# Designing a minibinder for a DUF4136 domain protein

How can a small helical protein grip a surface that mixes exposed hydrophobic loops with charged side chains? It must cover the oily groups without stranding charges away from water. That is the problem posed by this DUF4136 domain-containing protein from a Rhodothermaceae bacterium. All structures and binding outcomes here are computed, and none has been tested experimentally.

Target sequence: MKHLFCFLPLLLAGCVSTQNIPVEDRARTYDLDYDTVFDATVQMLAEQGFAITDAEKEEGIINTDYRAEDRIFSFISGPTRRKISALVSNAPDGTQILLNFDLQEFVDQSPGGGDGIYRSQALTPRVARRYYREFFDALEDYLPAE

Starting binder, 71 residues: SEEEEEEEDLRAFKAEAARIYEENKDKVKDEGFREKLLGFLVVIQLLEDPDDADFLVDLMRRHVERHLALQ

Backbone model:
Amino acid sequence: MKHLFCFLPLLLAGCVSTQNIPVEDRARTYDLDYDTVFDATVQMLAEQGFAITDAEKEEGIINTDYRAEDRIFSFISGPTRRKISALVSNAPDGTQILLNFDLQEFVDQSPGGGDGIYRSQALTPRVARRYYREFFDALEDYLPAE
Amino acid sequence: SEEEEEEEDLRAFKAEAARIYEENKDKVKDEGFREKLLGFLVVIQLLEDPDDADFLVDLMRRHVERHLALQ
């Protein structure tokens, strides 16, 4: 009975696609106020076509629904989609935003096809750094100069 | 230089795609999937962006591994 509480956090952690991507690649700190960083993140996500499912400013939580990825490779790889989670928090030197991307690939479960499901996919470190860098670069167009 | 490193990485990803194809082409029984595997290789050989090549090589590896596990 008492050990049930130990397993619940582990089960919930399995829903996060962070797969050994270090925090330094998924976080940036800006010398800007909290509300500015939070609001810019929500605005940028919405303008990029993400449906915002949670925007909890007091908690710093932003979550999206899955957005279909517009990749040139889908004719060979199949469809992919991305969900973004962000945590905005106060830091000693400004406001930190920490990201998590859940990238999913539509995969067939048999050679004949027709039984595909979306599965979360690990990013290689190189691709992950590129995707997070691109997000932060886009976000910085929505932020005032520091 | 970053340009020389990116060119080296791109070449390495292209070589890895070729290795994946050669090591697995004769293990694949389904002709349609073998053609898809060759499609991965051809696309990767035409890429100029090492990040795209890295992504597709990783995807190629997972697709072939999954296919072989199911056949």

The target offers a hydrophobic loop bearing F73, F75 and I76, and a helix bearing the positively charged R126 and R130. Each mutant is made from, and compared with, the template, meaning the best design so far. Replacements are always in the binder, and target residues are identified as such.

## F55Y

Does F55Y raise, lower or preserve binding? It is predicted to raise it, and the mutant becomes the template. In helix 3, F55 lies against target R71, F73 and V127, whereas tyrosine keeps only V127. A hydroxyl may suit this partly polar site, but the contacts do not explain the gain.

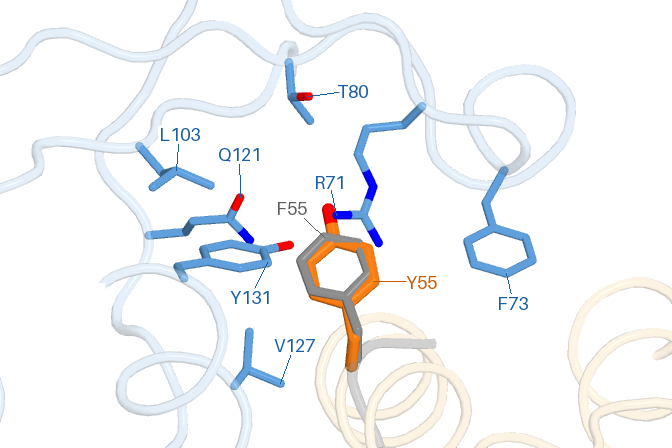
F55Y near target R71, F73 and V127, with the old side chain gray, the new one orange and target residues blue. Throughout, dashed lines are the polar contacts of just the one model drawn; the text goes by what most predictions agree on, which may be fewer bonds.

## L47Y + D49Q + P50I + D58N

Would ordering this mutant give a better binder? No, a worse one is expected. In the template, loop residues L47 and D49 meet target F73 and R130, while P50 grazes target R126 and D58 rests on target T124. The mutant cannot be placed reliably. Losing the D49 salt bridge may contribute, though no replacement is isolated.

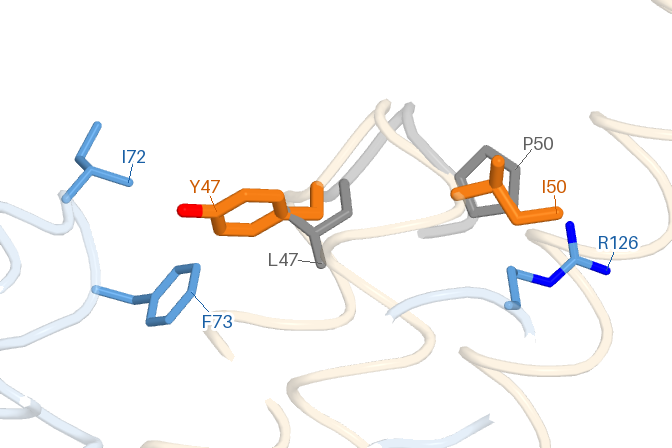
L47Y and P50I beside target I72, F73 and R126.

## V43I

Is V43I predicted to bind more strongly? No, it appears comparable, so the template stays. The larger side chain in helix 2 keeps target F75 and reaches I76, but binder R62 loses its salt bridge to target E105. The two effects may cancel.

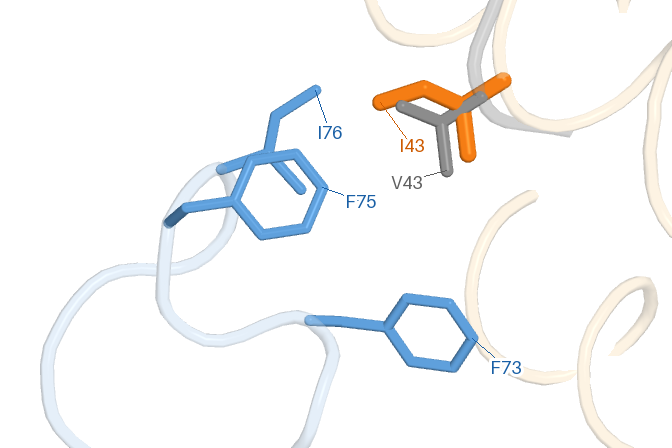
V43I beside target F73, F75 and I76.

## M60L

Would dropping M60L from the panel mean missing a better binder? No, predicted binding declines. Neither residue at this helix 3 position steadily touches the target, and binder V43 even gains contact with target I76. The contacts leave the decline unexplained.

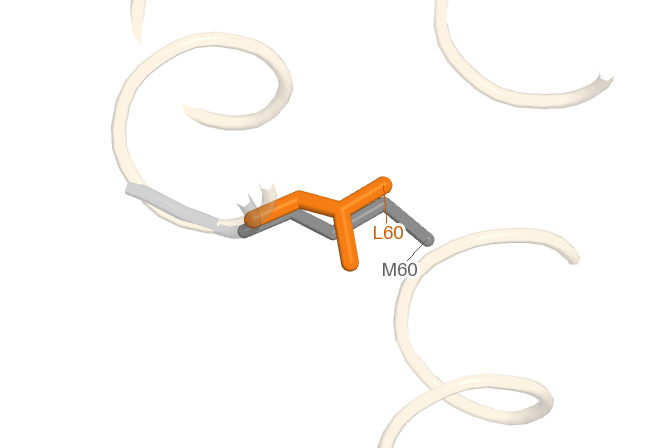
M60L, with no target residue close enough to draw.

## D9W + F13E + D49Y + L70V

Which way does affinity move with these replacements? Downward, by prediction. They remove the acids that pair D9 with target R126 and D49 with target R130. They also alter F13, which lies against R126, and shorten L70, which meets target Q109, S110 and P111. No dependable binding arrangement emerges, and the blame cannot be divided.

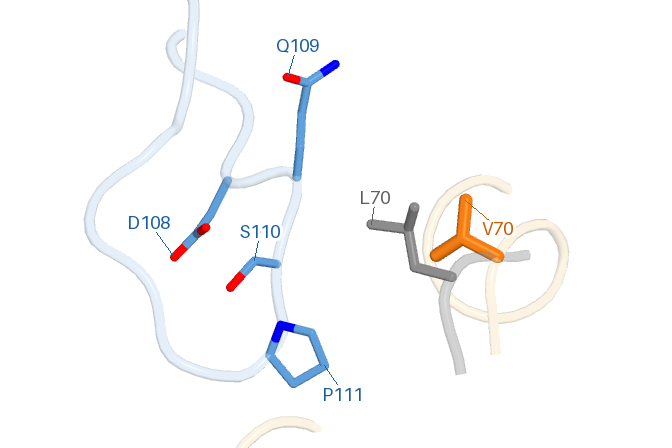
L70V beside target Q109, S110 and P111.

## L47I + D49Y + Y55M + R62H

Does this combination raise, lower or preserve binding? It lowers predicted binding sharply. The template uses L47 and Y55 to cover target F73 and V127, and D49 and R62 to pair with target R130 and E105. The mutant's position is uncertain, perhaps because hydrophobic fit and charge pairing are disturbed together.

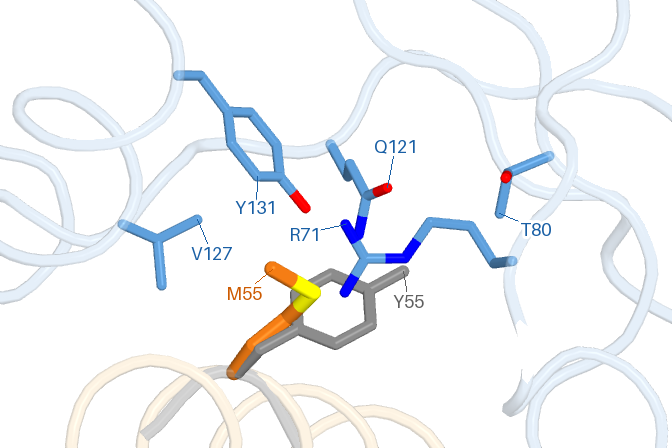
Y55M near target R71, Q121 and V127, with the mutant laid onto the template's pose.

## L59S

Would ordering L59S give a better binder? Yes, a far better one is predicted, and it becomes the template. Leucine in helix 3 presses against target S77, which serine only brushes. Binder F40 now reaches S77, and Y55 lies against target R71 and hydrogen-bonds to it, although H63 loses its bond to target E105. Removing bulk plausibly lets the neighbors settle closer.

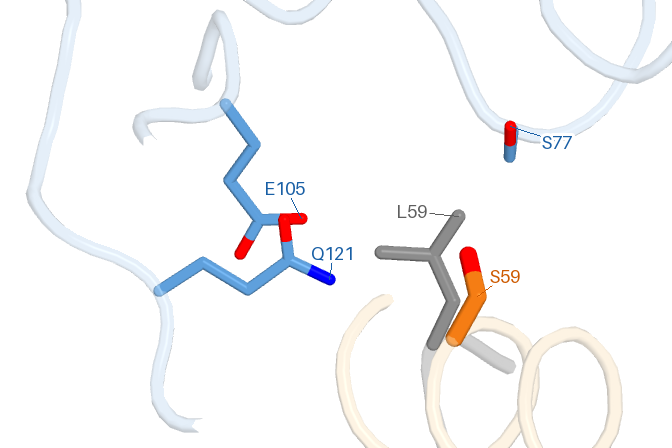
L59S near target S77, E105 and Q121.

## V43D

Is V43D predicted to bind more strongly? No, it appears much weaker. Aspartate trades valine's contact with target F75 for a hydrogen bond to target S74. Binder L47 also leaves target F73, and Y55 shifts from target R71 to F73 and Q121. A charge probably fits poorly against this oily loop, even with a polar partner.

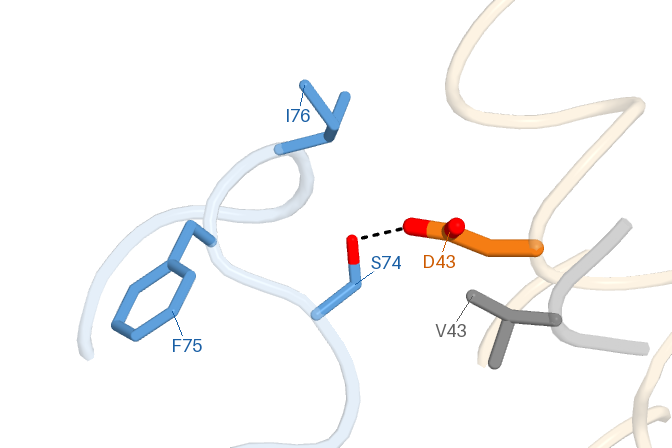
V43D beside target S74, F75 and I76.

## F13L + G39P + D51E + D52N

Would skipping this mutant mean missing a better binder? No, modeled binding falls steeply. L13 only skims target R126, where F13 makes firm contact. E51 keeps target R130 but swaps R126 for R133, and neutral N52 loses the salt bridge to R130. Position 39 remains marginal to target I76, though proline may distort helix 2. Any of these could contribute.

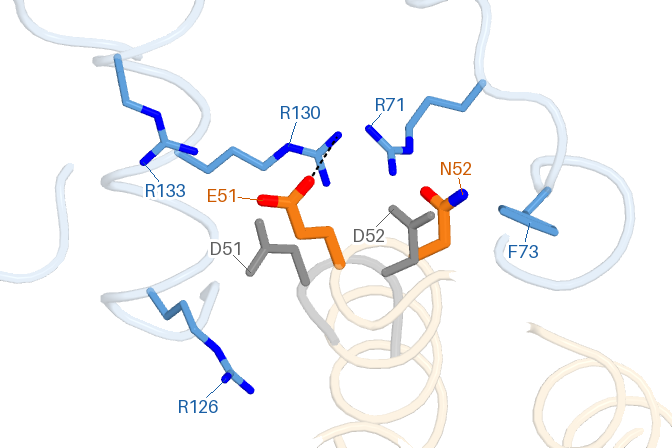
D51E and D52N among target R71, F73, R126, R130 and R133.

## V43I + D52E + H63Q + H67Y

Which way does affinity move with this set? Upward, by prediction, and the mutant becomes the template. I43 spans target F73, F75 and I76, where valine meets only F75. The longer E52 stays against F73 and switches its salt bridge from target R130 to R71. Q63 hydrogen-bonds to the target backbone at I76 as well as S77, histidine's partner. Position 67 makes no lasting contact either way. V43I alone is neutral in the earlier template, so credit here belongs to the set.

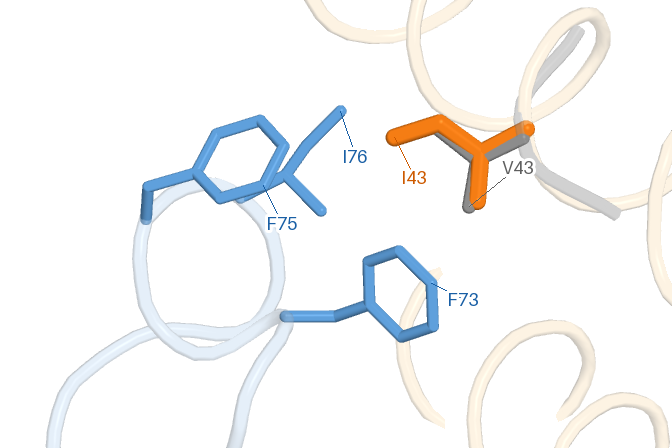
V43I beside target F73, F75 and I76.

## I43G

Does I43G raise, lower or preserve binding? It is predicted to lower it greatly. Glycine removes the side chain covering target F73, F75 and I76, and the complex can no longer be modeled with confidence. Lost hydrophobic burial and a floppier helix 2 are both plausible causes.

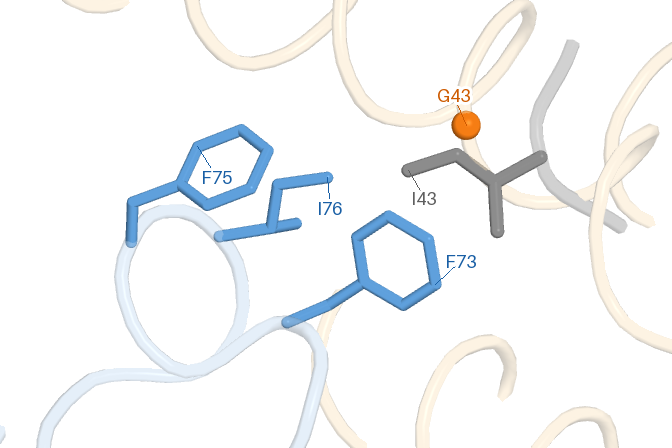
I43G beside target F73, F75 and I76.

## F13D

Would ordering F13D give a better binder? No, a far worse one is expected. In helix 1, aspartate replaces the ring's contact with target R126 by a salt bridge. Binder D54 also pairs with R126, while E6 loses it. This arginine already has acidic partners, so another probably adds less than a ring that shields it and may also support the binder's fold.

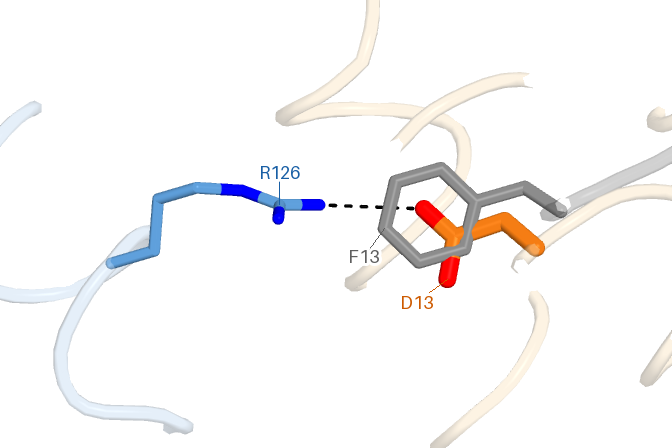
F13D beside target R126.

## I43F + E52Y + Y67I + Q71M

Is this mutant predicted to bind more strongly? No, it appears weaker. F43 meets the same three loop residues as isoleucine. Y52 keeps target F73 and hydrogen-bonds to target R130, but gives up the salt bridge to target R71. Binder positions 67 and 71 stay off the interface, while K36 and L47 lose target I76 and F73, respectively. Added bulk may displace these neighbors.

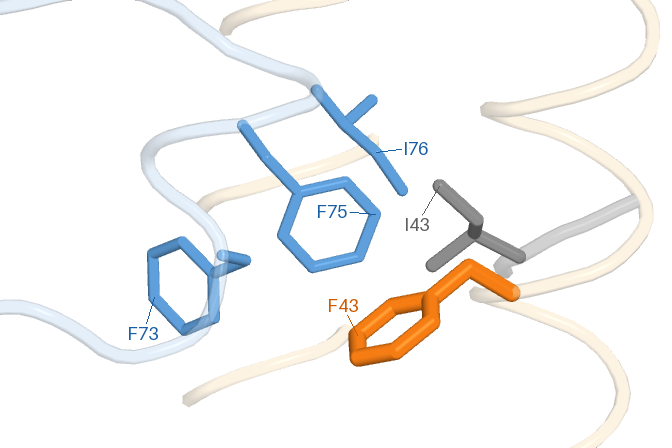
I43F beside target F73, F75 and I76.

## F40M + D54M + R62Y + R66G

Would leaving this mutant out mean missing a better binder? No, computed binding drops a long way. In the template, F40 covers target I76 and S77, D54 hydrogen-bonds to target T124, R62 pairs with target E105, and R66 rests on target V107. With all four changed, the placement is too uncertain to show which loss matters.

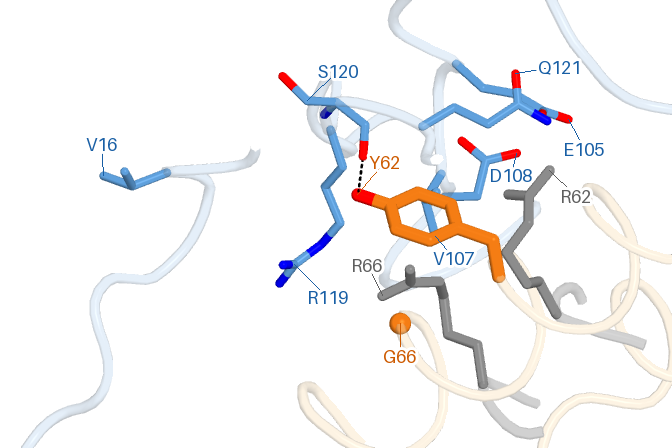
R62Y and R66G near target E105, V107 and Q121.

## Y55T

Which way does affinity move with Y55T? Far downward, in the model. Tyrosine lies against target R71, L123 and V127 and hydrogen-bonds to target Q121, whereas threonine offers only a hydrogen bond to target R130. Binder E6 and D9 also lose target R126. A hydroxyl seems insufficient without the ring that fills the space and extends its reach.

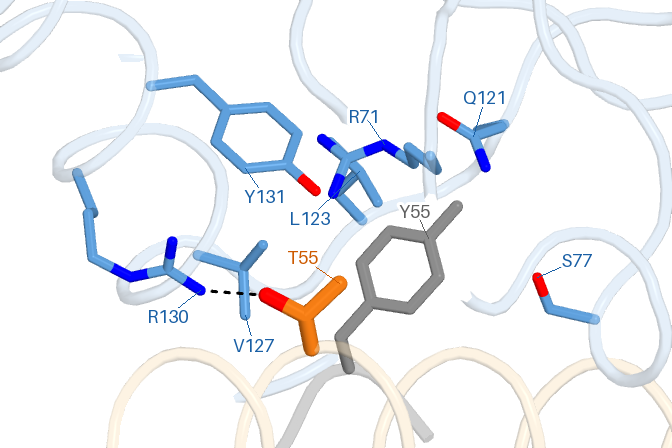
Y55T among target R71, Q121, L123, V127 and R130.

## V42E + E52D + Y55F + M60L

Does this combination raise, lower or preserve binding? It lowers predicted binding substantially. D52 pairs with target R130 instead of R71. F55 keeps target R71 and V127 but loses L123 and the hydrogen bond to Q121. Positions 42 and 60 have no steady target partner. The decline fits the earlier single replacements at 55 and 60, without isolating either.

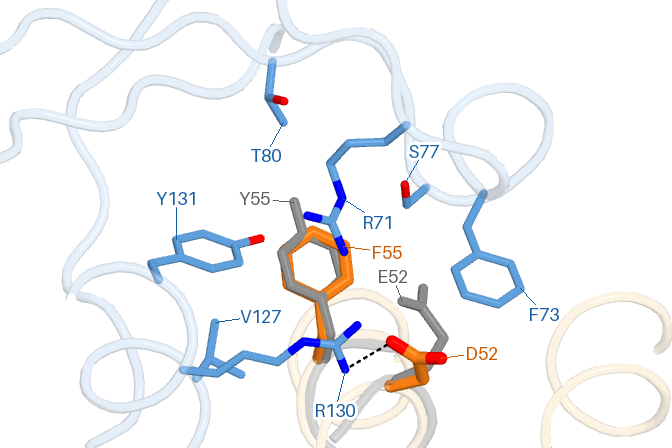
Y55F and E52D near target R71, F73, V127 and R130.

## E52R

Would ordering E52R give a better binder? No, the prediction is worse. Glutamate pairs with target R71 and touches target F73. Arginine loses both and brings a positive charge close to target R130, so repulsion is a likely contributor.

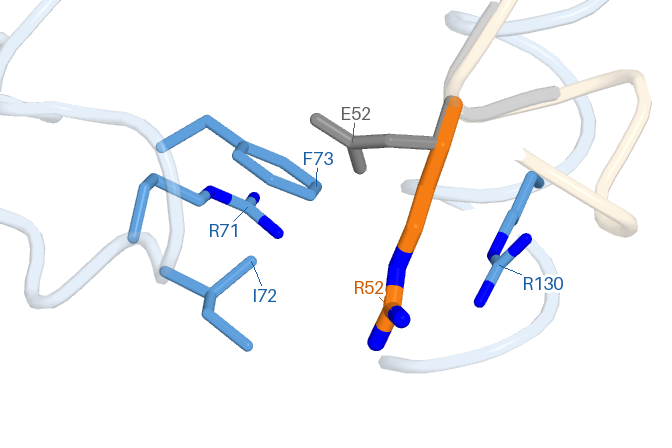
E52R near target R71, F73 and R130.

## I43V

Is I43V predicted to bind more strongly? No, it appears weaker. Valine keeps target F73 and F75 but loses I76, as does the backbone hydrogen bond from binder Q63. Since the two side chains perform alike in an earlier template, isoleucine's advantage seems to depend on its surroundings.

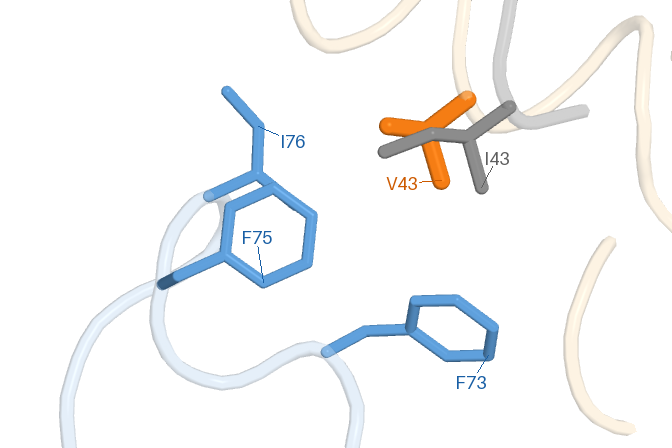
I43V beside target F73, F75 and I76.

## What the target wants from a binder

The best design carries V43I + D52E + F55Y + L59S + H63Q + H67Y. Its interface is modeled with confidence, and its predicted binding is far better than the starting design's.

Final sequence: SEEEEEEEDLRAFKAEAARIYEENKDKVKDEGFREKLLGFLVIIQLLEDPDEADYLVDSMRRQVERYLALQ

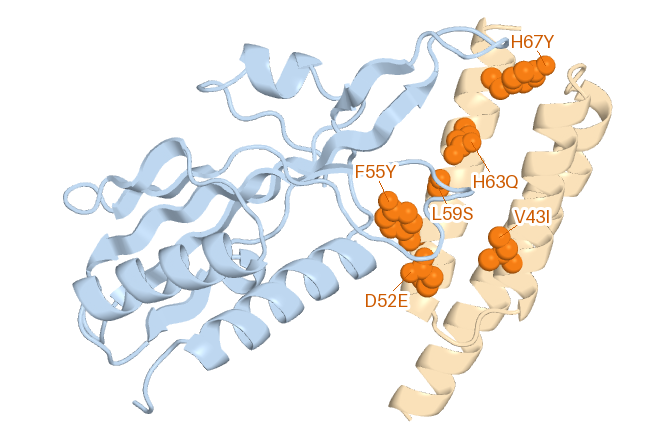
The final complex, with the target pale blue, the binder pale orange and side chains that differ from the start as orange spheres.

The predictions favor hydrophobic cover for the target's F73, F75 and I76 loop, centered on binder I43 and flanked by F40 and L47. They also favor tyrosine at 55, between target R71 and V127, and a small serine in place of leucine at 59.

Around target R71, R126 and R130, the favored design places acids at binder positions 6, 9, 49, 51 and 52, with an aromatic ring at 13. D54, R62 and Q63 add polar links to target T124, E105 and the loop backbone. Apart from 13 and 52, none of these positions is tested singly, so their individual importance is less certain.

The predictions argue against aspartate or glycine at 43, aspartate at 13, threonine at 55, arginine at 52 and leucine at 60. On this surface, a new hydrogen bond or salt bridge is not expected to repay the loss of a well-fitted hydrophobic side chain.